# Editing a nanobody against hydroxymyristoyl-ACP dehydratase

Our starting design is a 119-residue nanobody, modelled against a hydroxymyristoyl-ACP dehydratase from Myxococcota. Every structure and binding outcome here comes from computation, not measurement.

Target: MSLLSFGPLALEGDRCTVEVEVPEDVDYCEGHFEGNAILPGIAQLLPMVHDPVRAAWPDLGALTDVRRLKFKDAIRPGHRLLVTLSRSGERVRFEITRGETTCSTGSLSFEGT

Starting nanobody, numbered sequentially: QVQLVESGGGLVQAGGSLRLSCAASGSISSIYLMGWYRQAPGKQRELVAAIDNVGDTFYADSVKGRFTISRDNAKNTVYLQMNSLKPGDTAVYYCNLTEFFDDPDPRYWGQGTQVTVSS

Structure prediction before any mutation:
């Protein structure tokens, strides 16, 4: 279970941002080198992205697909991140950044209403 | 390049269980996400469960507590244990493998396996 710390959602129409802090004391990395903890891939990112999408746009149906996933920089314990969500119909584009560094991008697709 | 073979589907009574398997073969350079999707007749395909390279999981709300995804990295195989099955779980279940890094997404799908839950 993830213990991510979420700030308040800033929702304006089809755009939403939220700050997320990765706790220092969470063990995210099975099988990595000792002392080299990295927030693992899509399953971790889905809770980090999917939960805020649900809070921002509860009218969206079930998640049907995840596309265009890119992992550009590692996310580690103690990192402070900004999740930026942009909705277009039944699709939500996400970007996760740390300061000026892009960490992850992708797109979620949902059932139509 | 990559081939996926699903197995384990069938007909089962409501309240029963099935275990699906998906074996991946071929030239797999970066396995980052494996997952199960399902599609019932006349409905959109939906993501059911996913598992990443370190064993963290995601579940759709409709299956939480009933389905368990797991992975055997030595065999490049993902499993879906489906318990407490309901008629609404009737669908073709597809395995998916997504290699990350590229644009467009390199994605591989199995042929699907039918699960039918009778009342």
């Amino acid at each position: 279970m993830s213990l991510l710390s979420f700030g308040p959602l800033a929702l304006e129409g089809d755009r939403c941002t939220v700050e997320v802090e990765v706790p220092e004391d969470v063990d995210y990395c099975e099988g990595h080198f000792e002392g080299n903890a990295i927030l693992p891939g899509i399953a971790q990112l889905l809770p980090m992205v999917h939960d805020p999408v649900r809070a921002a746009w509860p009218d969206l149906g079930a998640l049907t697909d995840v596309r265009r996933l890119k992992f550009k920089d590692a996310i580690r314990p103690g990192h402070r991140l900004l999740v930026t969500l942009s909705r277009s119909g039944e699709r939500v584009r996400f970007e996760i950044t740390r300061g000026e560094t892009t960490c992850s991008t992708g797109s979620l697709s949902f059932e139509g209403t | 390049q990559v081939q996926l073979v699903e197995s384990g589907g069938g007909l089962v009574q409501a309240g029963g269980s099935l275990r699906l398997s998906c074996a991946a073969s071929g030239s797999i350079s970066s396995i980052y996400l494996m997952g199960w999707y399902r599609q019932a007749p006349g409905k959109q395909r939906e993501l059911v469960a996913a598992i990443d390279n370190v064993g963290d999981t995601f579940y759709a709300d409709s299956v939480k507590g009933r389905f368990t995804i797991s992975r055997d990295n030595a065999k490049n195989t993902v499993y879906l244990q489906m318990n407490s099955l309901k008629p609404g779980d009737t669908a073709v279940y597809y395995c998916n493998l997504t290699e990350f890094f590229d644009d467009p997404d390199p994605r591989y799908w199995g042929q699907g396996t039918q699960v039918t839950v009778s009342s």

The binder's L33 (CDR1) and D52 (CDR2) rest against target I42, while F58 (CDR2) meets target L46 and L63. CDR3 follows the target's 65–71 stretch, and the framework adds hydrogen bonds and a salt bridge. Each step edits the best design so far, called the reference.

## T57→Y

If the reference acquires T57→Y, which way does predicted binding move? Probably nowhere. Threonine and tyrosine both only graze target A43 from CDR2, so the ring seems to add little.

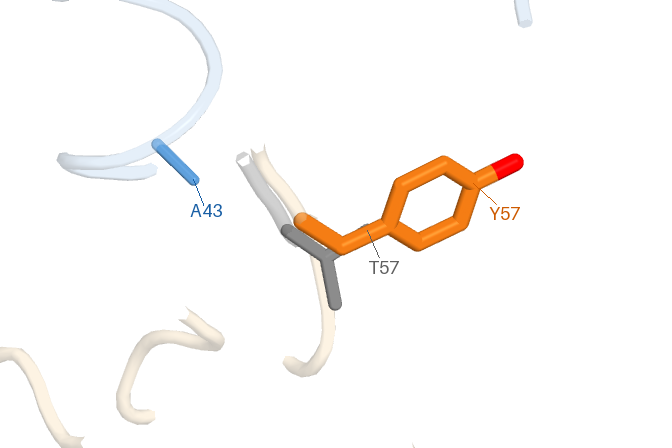
T57→Y near target A43, with the old side chain gray, the new one orange and target residues blue. In every panel, a dashed line is a polar contact in that particular model; a bond that most other predictions lack is treated as absent in the text.

## L33→G/D52→Y/F100→Y

True or false: L33→G/D52→Y/F100→Y boosts predicted affinity. False; it drops sharply. All three original residues touch target I42, and the variant has no reliable pose. Removing one side chain while enlarging two may spoil that shared fit.

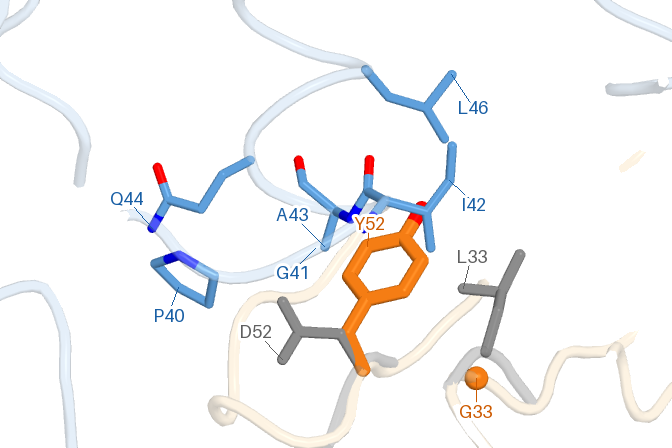
D52→Y and L33→G laid onto the earlier pose, by target I42 and A43.

## F100→L

Does F100→L reduce predicted affinity? No, it seems steady. In CDR3, leucine keeps target I42 and L69 but loses F71, while binder D105 gains a hydrogen bond to the target's L69 backbone. A smaller hydrophobe apparently suffices here.

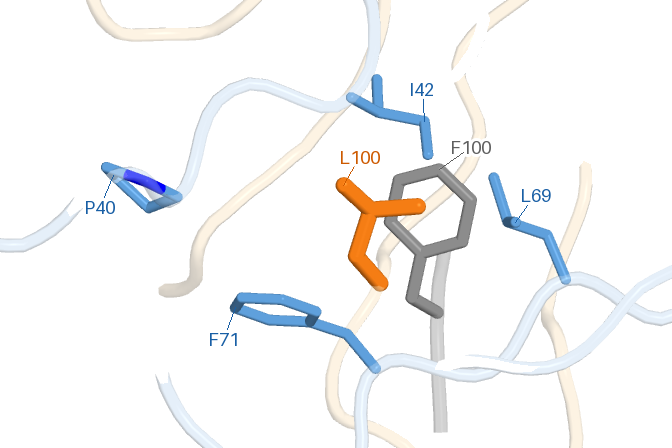
F100→L with target I42, L69 and F71.

## L33→Y

Would an L33→Y variant beat the reference? Probably not; it is predicted to fall short. Leucine nestles against target I42, whereas tyrosine leaves the pose uncertain. Its large, polar-tipped ring may not fit.

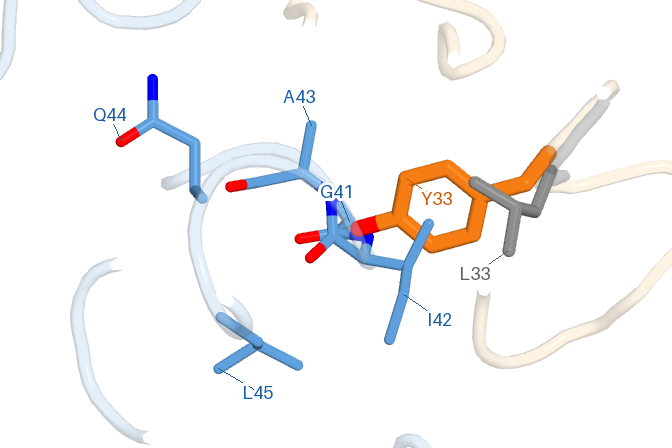
L33→Y laid onto the earlier pose, by target I42.

## D52→E/N53→P/D103→E

Does D52→E/N53→P/D103→E strengthen binding? No, predicted binding weakens greatly, and no dependable pose emerges. In the reference, D52 sits against target I42 and A43, N53 has no lasting contact, and D103 pairs with target R68. Longer acids or a proline-stiffened CDR2 could be responsible.

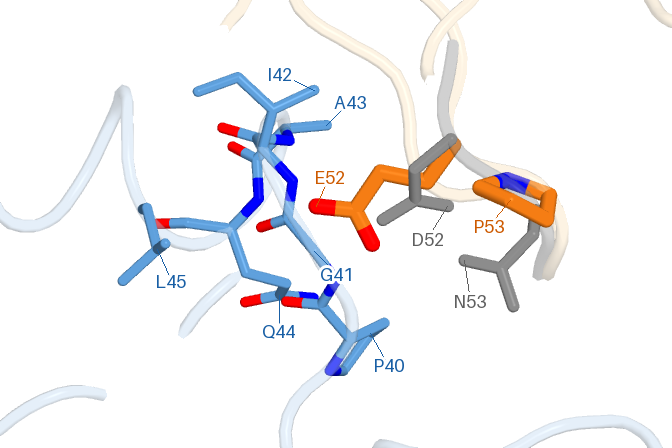
D52→E and N53→P laid onto the earlier pose, by target P40 through L45.

## L33→F/F58→L/D105→S

Is L33→F/F58→L/D105→S tighter, looser or the same? Looser, by prediction, with an unsettled pose. The edits disturb L33's contact with target I42, F58's with target L46 and L63, and D105's hydrogen bond to the target's R68 backbone. Any could contribute.

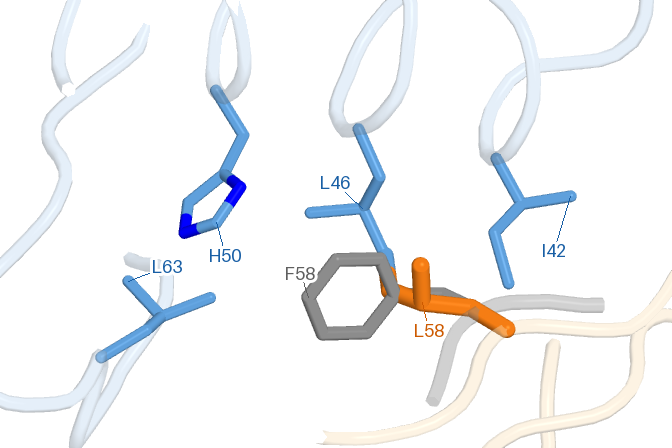
F58→L among target I42, L46, H50 and L63.

## F100→Y/D103→E/D105→L

Where does F100→Y/D103→E/D105→L take predicted binding? It stays about flat. Y100 keeps phenylalanine's partners, E103 trades the target R68 salt bridge for packing against R68 and K70, and L105 loses its hydrogen bond. New contacts, binder E46 with target A62 and binder D61 with target R54, may compensate.

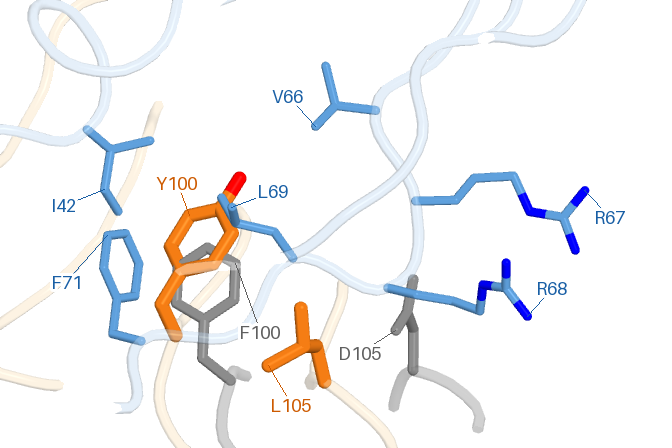
F100→Y and D105→L beside target I42, R68, L69 and F71.

## D105→I

True or false: D105→I raises predicted affinity. False; it falls, and the pose becomes doubtful. Isoleucine cannot make aspartate's hydrogen bond to the target's R68 backbone. Since the variant with leucine here held level, branching close to the backbone may also matter.

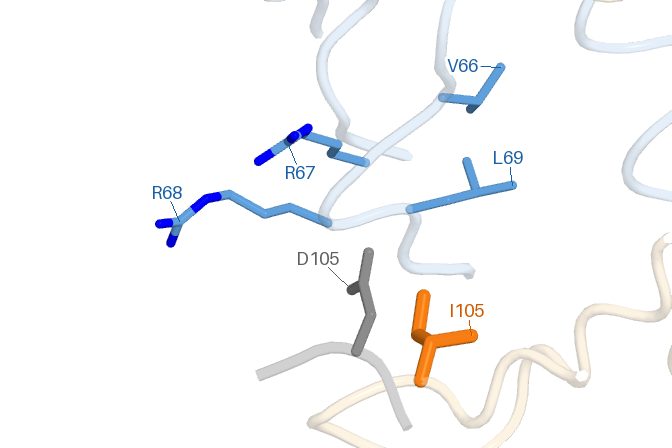
D105→I next to target V66 through L69.

## F101→G

Does F101→G reduce predicted affinity? No, it seems to increase, making this the new reference. Phenylalanine only brushes target L69, and glycine only brushes K70, while framework E46 gains contact with target A62. Shedding an underused ring may let CDR3 settle, though the contacts don't establish that.

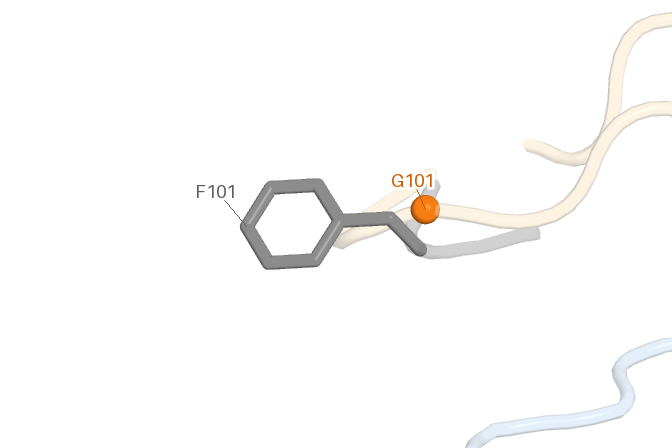
F101→G, with no target residue close enough to draw.

## V54→D/D56→S/P106→D

Would V54→D/D56→S/P106→D outdo the reference? Probably not; they are predicted to be even. Position 54 still skims target G41, and 106 has no stable partner. S56 packs against target Q44, which aspartate now only grazes, and binder D105 gains a salt bridge to target R67, without evident benefit.

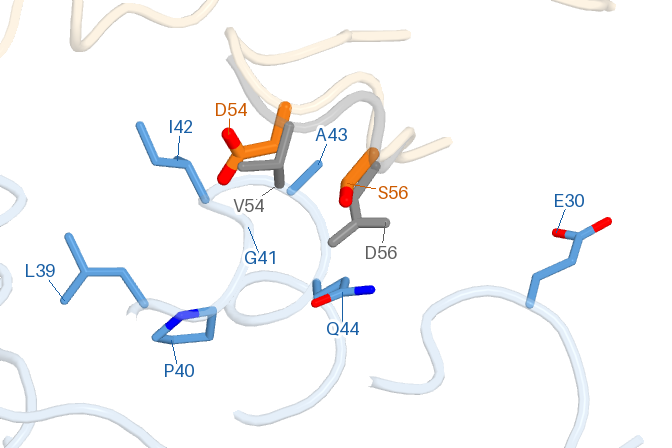
D56→S and V54→D near target G41 and Q44.

## T57→L/D103→I/R107→G

Does T57→L/D103→I/R107→G bring stronger binding? No, predicted binding is far weaker, with no trustworthy pose. T57 and D103 hardly touch the target in the reference, but R107 forms a salt bridge with target D65. Losing that charge is the likeliest cause, though it isn't isolated.

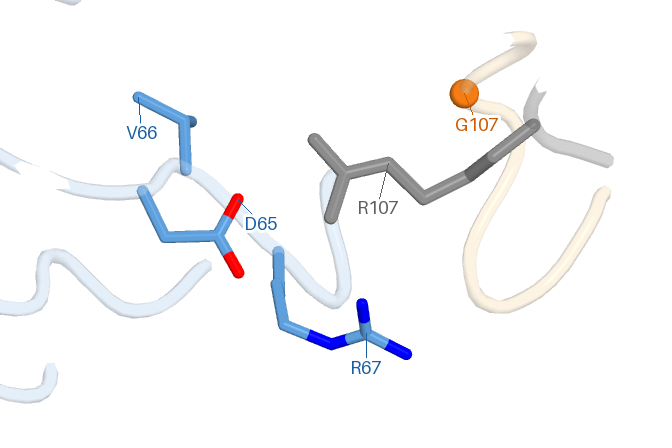
R107→G beside target D65, V66 and R67.

## D56→E/T57→I/D105→S

What is the verdict on D56→E/T57→I/D105→S? Looser predicted binding. E56 reaches target P40 and Q44, and I57 stays marginal. S105 gives up the hydrogen bond to the target's R68 backbone, and binder R107 loses contact with target R67. The CDR3 losses may outweigh the CDR2 gain.

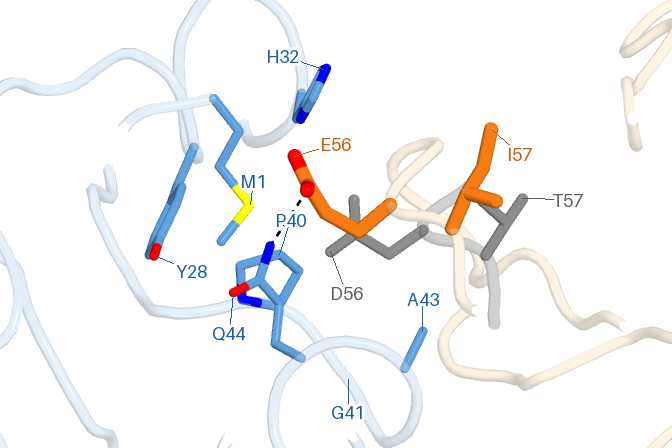
D56→E and T57→I near target P40, A43 and Q44.

## I31→K/D56→S/R107→K

Which way does I31→K/D56→S/R107→K move predicted binding? Upward, and it becomes the reference. In CDR1, K31 loosens isoleucine's contact with target F71, while S56 settles against target Q44. K107 keeps the salt bridge to target D65, hydrogen-bonds to the V66 backbone and no longer crowds positively charged R67. That plausibly helps, but the edits share the credit.

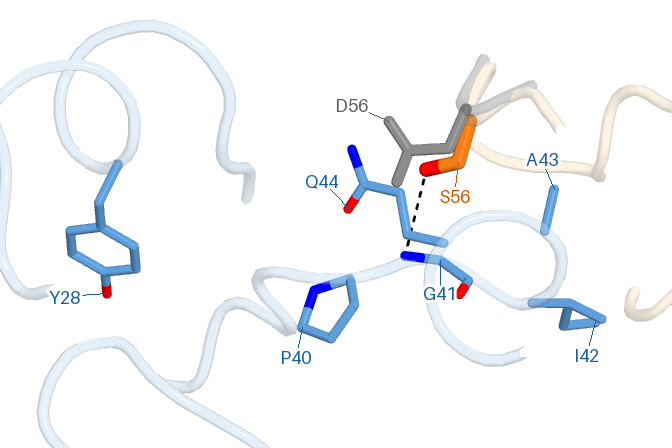
D56→S beside target G41 and Q44.

## G101→L/P104→Y/P106→D

True or false: G101→L/P104→Y/P106→D improves predicted affinity. True, and all three carry forward. L101 retains glycine's backbone hydrogen bond to target K70, and positions 104 and 106 still lack steady partners. Binder F100 gains target R67, so replacing two prolines and a glycine may help indirectly by reshaping CDR3.

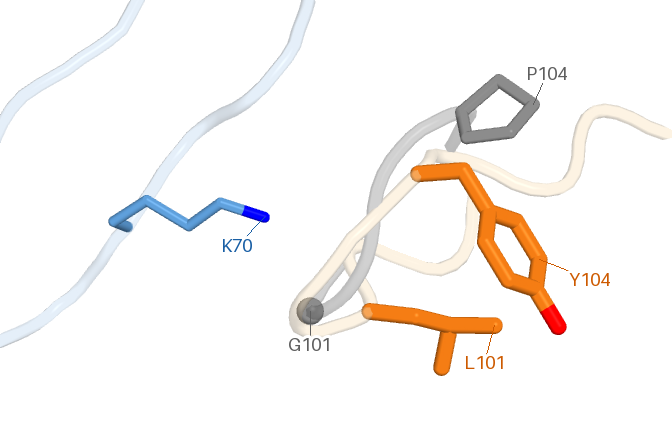
G101→L and P104→Y with target K70.

## L33→I/V54→I/D102→E

Does L33→I/V54→I/D102→E lower predicted affinity? Yes, it seems to. Position 33 shifts from target A43 to I42, I54 adds packing against target P40 and G41, and E102 keeps the backbone bond to target K70. These contacts don't explain the decline.

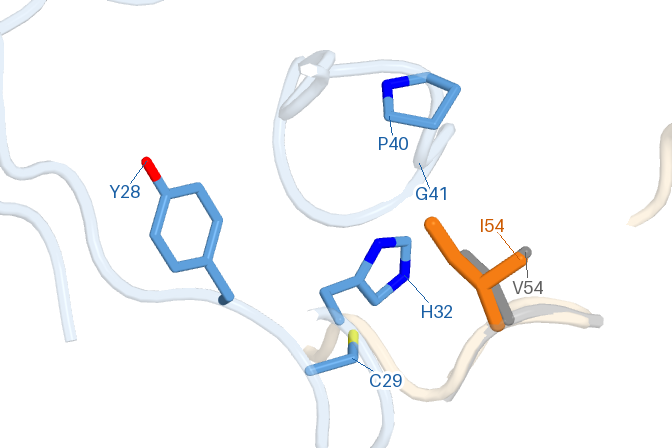
V54→I near target H32, P40 and G41.

## K31→Q/S56→G/F100→L

Would K31→Q/S56→G/F100→L beat the reference? Probably not; predicted binding falls short. Q31 remains peripheral, and G56 loses serine's packing against target G41 and Q44, though binder V54 gains target P40. L100 keeps target I42 and L69 but drops V66, R67 and R68. Leucine was tolerated earlier, so either the ring now matters more or the other edits are responsible.

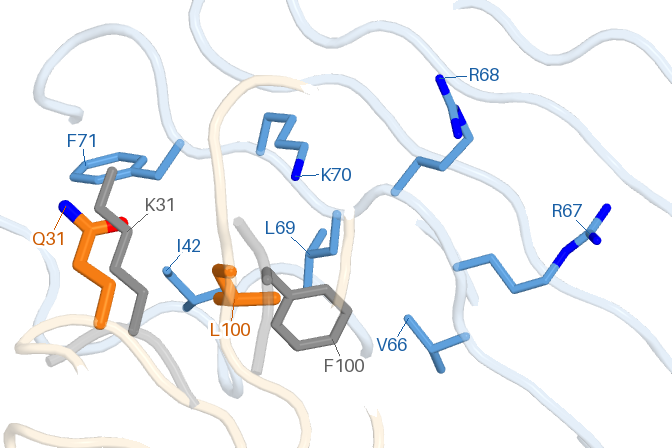
F100→L and K31→Q near target I42 and V66 through F71.

## What this target wants

The best design carries I31→K/D56→S/F101→L/P104→Y/P106→D/R107→K. Its predicted binding is far better than the start's, with moderate confidence in the modelled interface.

Final nanobody: QVQLVESGGGLVQAGGSLRLSCAASGSISSKYLMGWYRQAPGKQRELVAAIDNVGSTFYADSVKGRFTISRDNAKNTVYLQMNSLKPGDTAVYYCNLTEFLDDYDDKYWGQGTQVTVSS

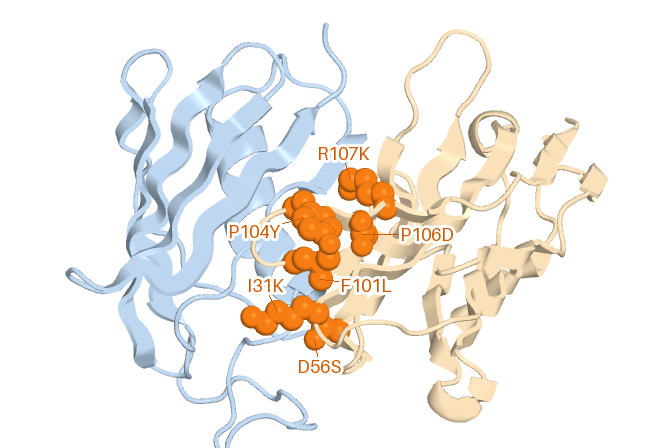
The final complex, with the target pale blue, the binder pale orange and changed side chains as orange spheres.

Around the target's helical I42–H50 patch, the predictions favor keeping binder L33, D52 and F58, with serine at 56. D52 hydrogen-bonds to the backbone of target I42 and A43, and F58 supplies a broad hydrophobic face. The framework contributes too, with binder L47 pairing backbone to backbone with target L63.

Along the target's D65–K70 stretch, they favor a hydrophobe at binder position 100, preferably phenylalanine, and backbone bonds from 101 and 102 to target K70. They also favor aspartate at 105 facing the target's R68 backbone and a positive charge at 107 for target D65, with lysine in the best design.

The clearest things to avoid are tyrosine at 33 and isoleucine at 105, each predicted to weaken binding alone. Every variant that replaced L33 or D52, or removed the charge at 107, also fared worse, though mostly alongside other edits.